# A minibinder against phosphoglycolate phosphatase

Our target was phosphoglycolate phosphatase from Bilophila, or possibly one domain of it. The site was a mostly helical surface, mixing nonpolar side chains with charged ones.

The target sequence: MQLSAFPFSTILFDLDGTLVDSAPDVLEAIAAVLRDAGDPVPRMELSIIGPPLEGIFREVCPDADEAKIARHVAAFRDLYFGGTFPQSTPYPGIFALLERLRAKGCRLFVATHKPEAAAQRMLTLKGFMPFLEGVGCTDSLPDRQLCKKDIIRLLMERHALDPASMVMVGDTALDIRGGNEQGIATIAALYGYGDKAKLLAERPRYLTDDPEWRTLRKAE

The starting binder, 67 residues long: MLPYDYMYLFMLKNVTDRNLKYLKQYKKVYKKYKKLKASGDYTDKEINRYRTKLYSIFQKHALVMFE

Predicted structure:
Amino acid sequence: MQLSAFPFSTILFDLDGTLVDSAPDVLEAIAAVLRDAGDPVPRMELSIIGPPLEGIFREVCPDADEAKIARHVAAFRDLYFGGTFPQSTPYPGIFALLERLRAKGCRLFVATHKPEAAAQRMLTLKGFMPFLEGVGCTDSLPDRQLCKKDIIRLLMERHALDPASMVMVGDTALDIRGGNEQGIATIAALYGYGDKAKLLAERPRYLTDDPEWRTLRKAE
Amino acid sequence: MLPYDYMYLFMLKNVTDRNLKYLKQYKKVYKKYKKLKASGDYTDKEINRYRTKLYSIFQKHALVMFE
């Protein structure tokens, strides 16, 4: 599908696994937290990345109670979110895509489960913030945790976005489900971390194998 | 995109005494990059070398914002 035929003017991107290859830093930080606590460090599949942090630690520590999960989450926050993400790299070609979308007059946003302070820090340090009109995060509203559909709705309301012109781009089933739950179009980023079978089962409208959308196509 | 680099505009909006040196450095390289782009006479390797250099300077400017 050529970008000239692309019908959407408002693009929402997930962060980890969609804009930034962040897995090296995330997995290293998880391993460090577990090691410092004296816990075993399991083999971790990339598909663990995308859900909220508590869910990740429940998966890698299935025998831990909620108090231990909370301690791991707090340690991860102290270690990872205050850093500079030295092993996290923008996907090749992603800035070329963003330049083309902005040149077409598209409005660009991020919708992420990452906490706002960390998302703002990463998006600034990695060069994305200059292209973005807004960022929605799991803690963007006081006193509650937002799932992907709520983050999408928050951005829609704050920026007066038209659902008919919107597309959610993400690499996990949560991204496609969140977009579908808000009645917007979806693009599955097949180059990211998510389990491909679960991702496709959410019925994305479009697929891409590459960050620059050279293989952008309607799903069959 | 062509009249202004989005990273350049961001750096300008967020300049401080501590990161001004990186804005000045970026401007020098950006001027050369823009001239090369406008010429239409360049290889992918030449353009990517400039983009890599501009990105590195941007990151140094941005890091100061979080010190």

Every structure and binding outcome here was computed rather than measured.

Let me walk you through the starting model. On binder helix 1, Tyr6 lay against the target's Arg102, Pro130 and Phe131, Met7 against its Phe95 and Gly127, and Phe10 against its Thr124, Met129 and Pro130. On binder helix 3, Tyr55, Phe58, Ala62, Leu63, Met65 and Phe66 mainly faced the target stretch from Arg121 to Pro130. Each mutant was made from the best design so far, which I'll call the working design.

## The contact faces of helices 1 and 3

Now, when it came to tryptophan in place of Tyr6, methionine in place of Phe10, phenylalanine in place of Gln59 and isoleucine in place of Leu63, predicted binding got far worse. The binder's original rings at 6 and 10 had shared target Pro130. The mutant could not be placed reliably, so I can only suspect that this fit was disturbed.

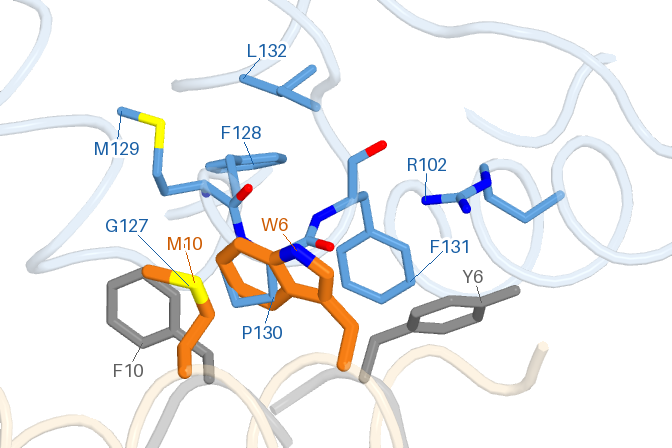
Tryptophan in place of Tyr6 and methionine in place of Phe10, overlaid on the earlier pose near target Arg102, Pro130 and Phe131, with old side chains gray, new ones orange and target residues blue. Dashes in these pictures mark polar contacts in a single prediction; the discussion ignores those that don't recur across predictions.

Looking at tryptophan in place of Tyr6 with asparagine in place of Met7, the computed verdict was strongly unfavorable. No dependable complex emerged. Tryptophan may have been too bulky beside target Pro130, or polar asparagine a poor partner for target Phe95.

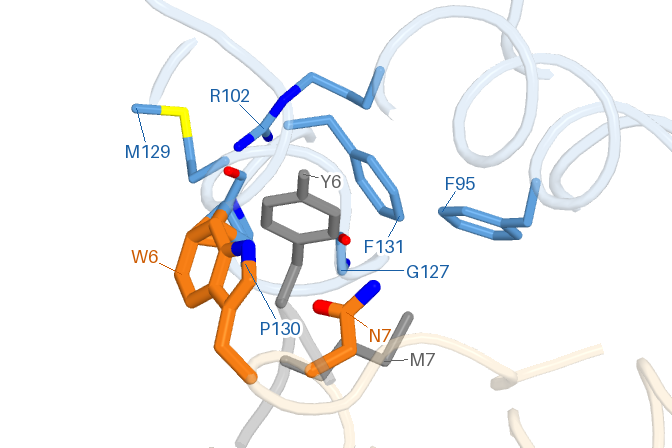
Tryptophan in place of Tyr6 and asparagine in place of Met7, with target Phe95, Arg102 and Pro130.

Tryptophan in place of Gln59 and isoleucine in place of Phe66, within the binding region, were predicted to disfavor binding heavily. Binder Gln59 had only grazed target Leu125 and Lys126, whereas the ring at 66 had covered target Arg121, Thr124 and Leu125. The new arrangement was too uncertain to tell us which mutation mattered.

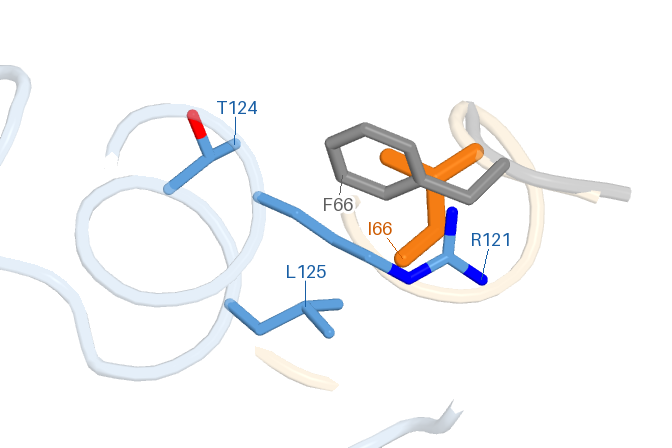
Isoleucine in place of Phe66, overlaid on the earlier pose beside target Arg121, Thr124 and Leu125.

## Around target Thr124

The mutant with tyrosine in place of Phe10 and alanine in place of Phe66 was expected to bind far less avidly than the working design. The tyrosine kept target Met129 and Pro130 but lost Thr124, as did binder Met65. The alanine's backbone hydrogen-bonded to target Arg121, apparently poor compensation for a whole ring's packing.

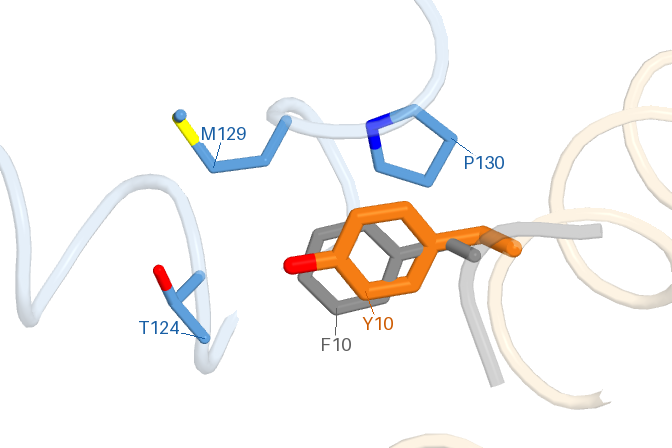
Tyrosine in place of Phe10, with target Thr124, Met129 and Pro130.

With isoleucine in place of Met1 and tryptophan in place of Phe66, the binder's modelled hold loosened sharply. Position 1, in a binder loop, lost a faint touch on target Glu99. The tryptophan met target Arg121, Thr124 and Leu125, as phenylalanine had, so the contacts did not explain so large a drop.

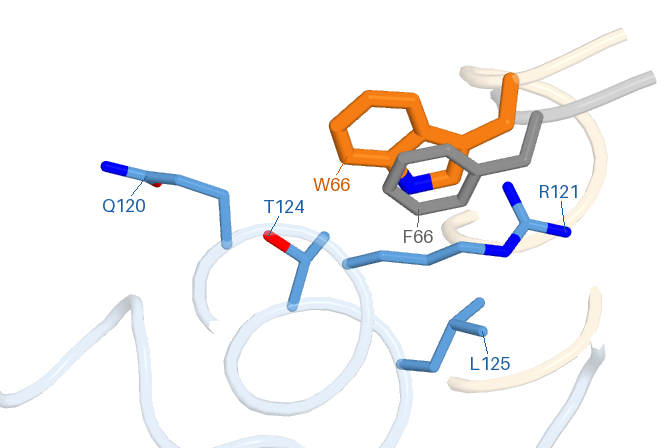
Tryptophan in place of Phe66, with target Gln120, Arg121, Thr124 and Leu125.

## Around target Pro130 and Phe95

When it came to isoleucine in place of both Met7 and Phe10, leucine in place of Phe58 and threonine in place of Ala62, predicted binding fell steeply. Both of those binder rings had rested on target Pro130. Aromatic faces often suit proline, and branched side chains may have substituted badly, though there was no trustworthy structure to check.

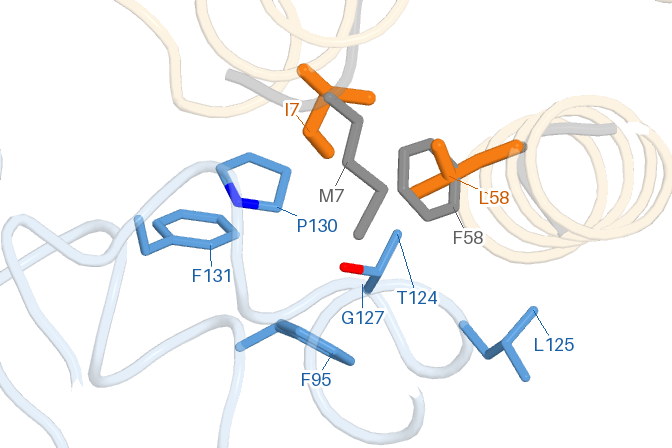
Leucine in place of Phe58 and isoleucine in place of Met7, overlaid on the earlier pose near target Phe95, Gly127 and Pro130.

Looking at methionine in place of Phe10 and lysine in place of Arg51, the predicted verdict was again very unfavorable. The binder's placement was unresolved. Its Arg51, on helix 3, had merely brushed target Glu99, and lysine kept the charge, so my suspicion fell on the missing ring at 10.

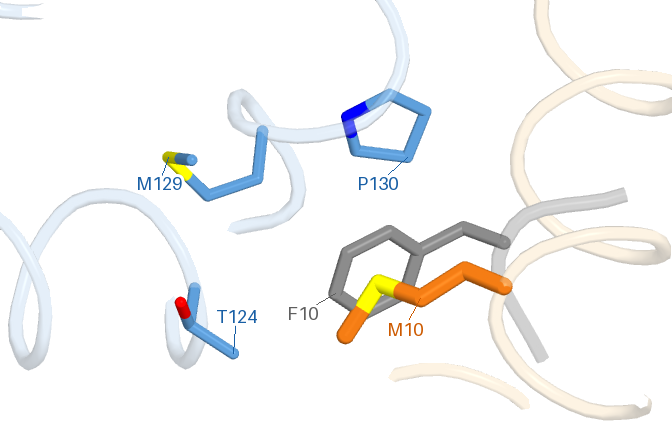
Methionine in place of Phe10, with target Thr124, Met129 and Pro130.

Methionine in place of Pro3 and tyrosine in place of Phe58 were predicted to favor binding strongly. On binder helix 1, proline had made no lasting contact. Methionine reached target Phe95 and Phe131, and its backbone hydrogen-bonded to target Glu99. Remember that proline lacks a backbone amide hydrogen, so replacing it may have supplied a donor as well as a nonpolar arm.

The tyrosine retained target Gly127 and Pro130, and added both packing against target Thr124 and a hydrogen bond to its backbone. Meanwhile, binder Met7 and Tyr55 let go of target Phe95, and binder Met65 of target Thr124. I can't divide the credit, but both mutations went forward into the working design.

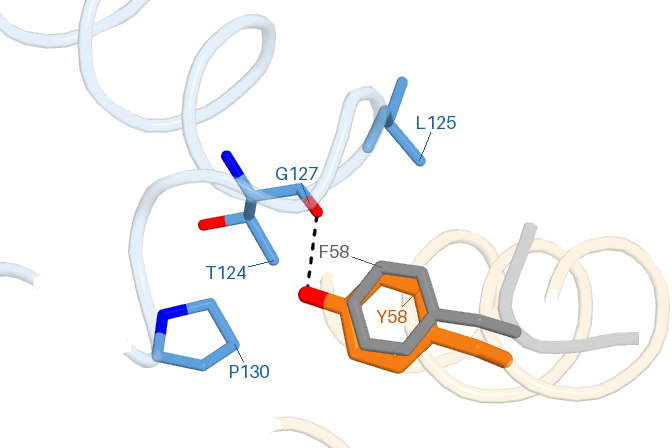
Tyrosine in place of Phe58, with target Thr124, Gly127 and Pro130.

## Binder position 10 and its neighbors

The mutant with arginine in place of Tyr6 and tryptophan in place of Phe10 was expected to bind less avidly than this new working design. Tryptophan kept phenylalanine's partners. Arginine, however, lost target Pro130 and brought a positive charge close to target Arg102, so repulsion was a plausible cost. Packing against target Glu99 also passed from binder Leu2 to Met3.

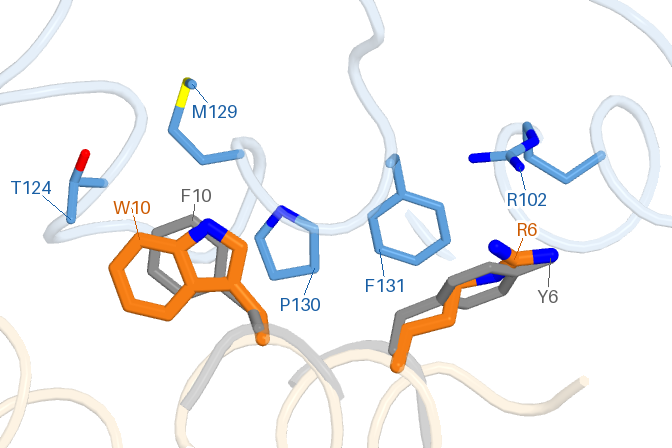
Arginine in place of Tyr6 and tryptophan in place of Phe10, with target Arg102, Met129 and Pro130.

With isoleucine in place of Leu2, serine in place of Phe10, glutamine in place of Tyr55 and tyrosine in place of Phe66, the predicted hold weakened greatly. Isoleucine preserved the contact with target Glu99, but little serine reached only target Pro130, and glutamine lost the hydrogen bond to the backbone of target Lys126. The new tyrosine hydrogen-bonded to target Thr124 while giving up Arg121. Lost packing probably outweighed that bond.

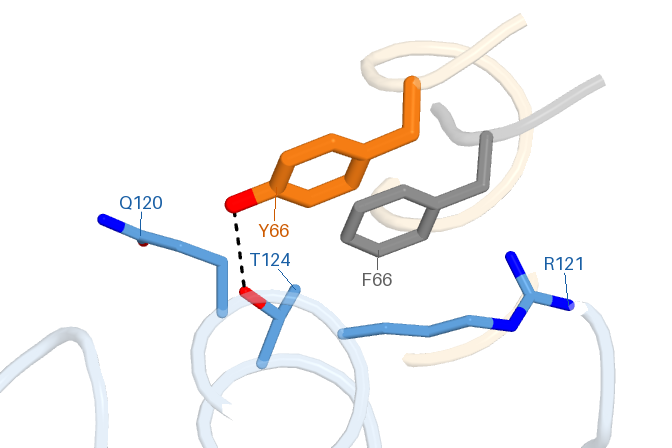
Tyrosine in place of Phe66, with target Gln120, Arg121 and Thr124.

Now, when it came to glycine in place of Phe10 and valine in place of Leu63, computed binding got much worse. Valine still met target Leu125. Glycine, which has no side chain and tends to destabilize helices, scarcely reached target Pro130. Binder Tyr58 also lost its packing against target Thr124 and Pro130, suggesting that the two binder rings had supported each other.

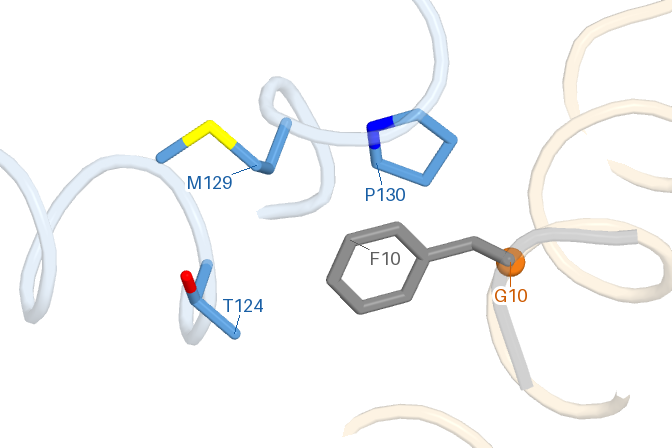
Glycine in place of Phe10, with target Thr124, Met129 and Pro130.

Looking at tryptophan in place of Phe10 with leucine in place of Ala62, the modelled verdict was heavily unfavorable. This time tryptophan lost target Thr124, leucine lost alanine's contact with target Leu125, and binder Tyr58 again shed packing. Since tryptophan had kept its partners earlier, the extra bulk at 62 may have wedged the surfaces apart.

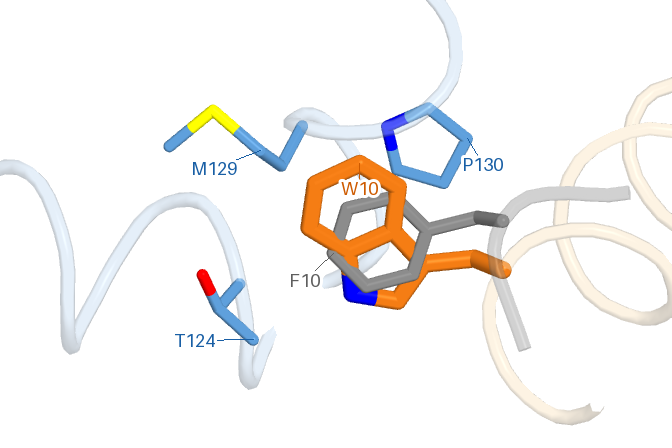
Tryptophan in place of Phe10, with target Thr124, Met129 and Pro130.

Alanine in place of Leu2, aspartate in place of Phe10, arginine in place of Tyr58 and methionine in place of Ala62 were predicted to disfavor binding severely. No credible docked arrangement came out. Charged groups had replaced two rings beside target Pro130, where burying them would presumably have been costly.

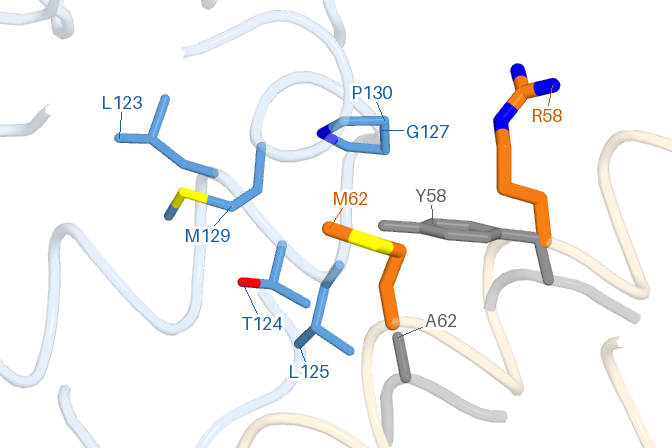
Arginine in place of Tyr58 and methionine in place of Ala62, overlaid on the earlier pose near target Thr124, Leu125 and Pro130.

## The binder's amino terminus and helix 3

With glutamine in place of Met3 and lysine in place of Arg18, the predicted hold was essentially unchanged. Glutamine kept methionine's contacts with target Phe95 and Phe131, and the backbone hydrogen bond to target Glu99, so methionine itself seemed dispensable. Binder position 18, in a loop, had no persistent contact either way. Neither mutation was carried forward.

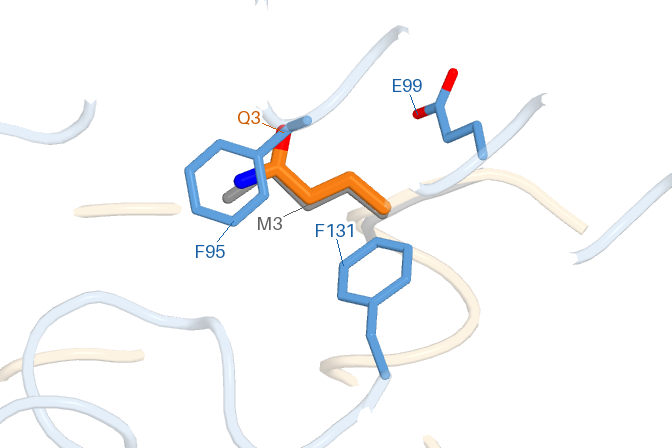
Glutamine in place of Met3, with target Phe95, Glu99 and Phe131.

The mutant with threonine in place of Leu2, phenylalanine in place of Tyr55, methionine in place of Leu63 and isoleucine in place of Met65 was expected to bind more avidly, and it became the working design. Here the contacts offered no clear reason. Phenylalanine stayed against target Lys126 without tyrosine's hydrogen bond, and methionine kept target Leu125. Threonine only skimmed target Glu99, isoleucine lost a marginal contact with target Thr124, and binder Ala62 came away from target Thr124 and Leu125.

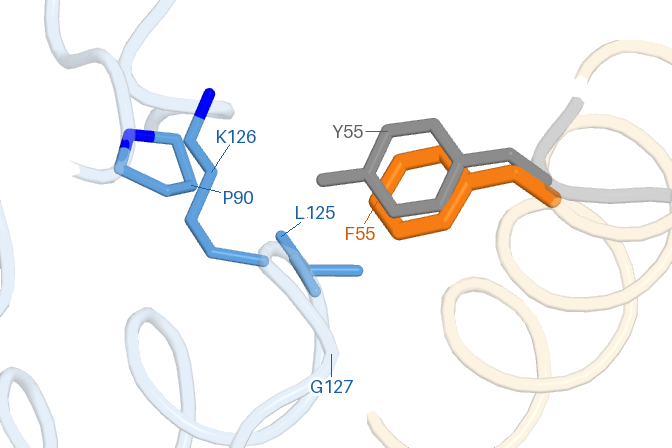
Phenylalanine in place of Tyr55, with target Leu125, Lys126 and Gly127.

When it came to tyrosine in place of Met1 and leucine in place of Phe10, predicted binding got far worse. Tyrosine, like methionine, hardly engaged target Glu99. Leucine retained target Met129 and Pro130 but missed Thr124, while binder Met3 and Phe55 picked up target Gly127. Being nonpolar was apparently not enough at position 10.

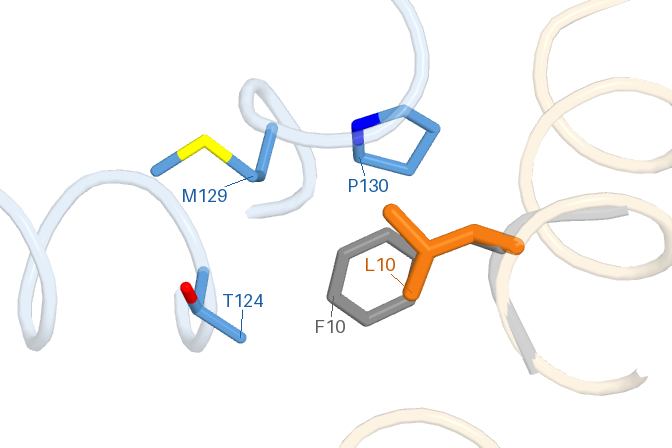
Leucine in place of Phe10, with target Thr124, Met129 and Pro130.

Looking at arginine in place of Met1, leucine in place of Tyr58, tyrosine in place of Met63 and glutamate in place of Phe66, the computed verdict was deeply unfavorable. The binder could not be positioned with any assurance. Possible costs included the hydrogen bond from its Tyr58 to target Thr124, and the ring that had covered target Gln120, Arg121 and Thr124.

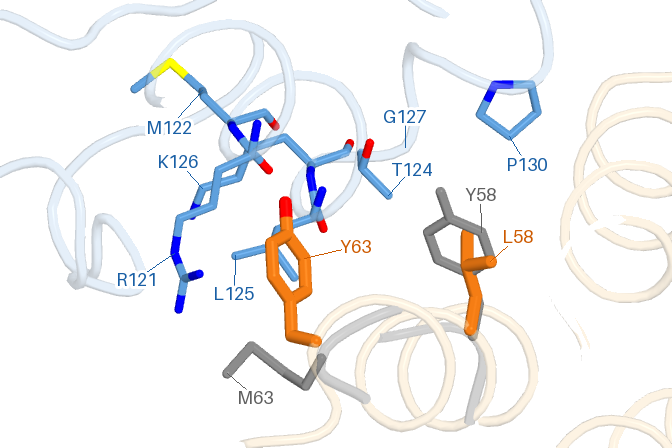
Leucine in place of Tyr58 and tyrosine in place of Met63, overlaid on the earlier pose near target Thr124, Leu125 and Pro130.

## The interface as a whole

So the best design carried threonine in place of Leu2, methionine in place of Pro3, phenylalanine in place of Tyr55, tyrosine in place of Phe58, methionine in place of Leu63 and isoleucine in place of Met65. Its predicted binding was far better than the start's, and its interface was modelled with confidence.

Its sequence: MTMYDYMYLFMLKNVTDRNLKYLKQYKKVYKKYKKLKASGDYTDKEINRYRTKLFSIYQKHAMVIFE

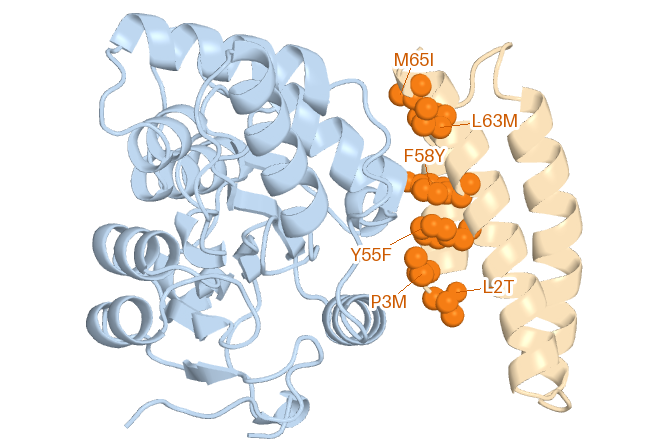
The whole final complex, with the target pale blue, the binder pale orange and side chains that differ from the start as orange spheres.

What should you take away? The predictions favored aromatic rings around target Pro130: binder Tyr6, Phe10 and Tyr58, the last also hydrogen-bonding to the backbone of target Thr124. At binder position 3, they favored methionine or glutamine, with the side chain on target Phe95 and Phe131 and the backbone bonded to Glu99.

Along helix 3, the favored design set Phe55 against target Lys126, Met63 against target Leu125, and Phe66 across target Gln120, Arg121 and Thr124. Its Gln59 hydrogen-bonded to the backbone of target Leu125.

The predictions argued against positive charge near target Arg102, extra bulk at binder position 62, and replacing binder Phe10 or Phe66, even with another ring. Because mutations always came in groups, each of these preferences remained an inference.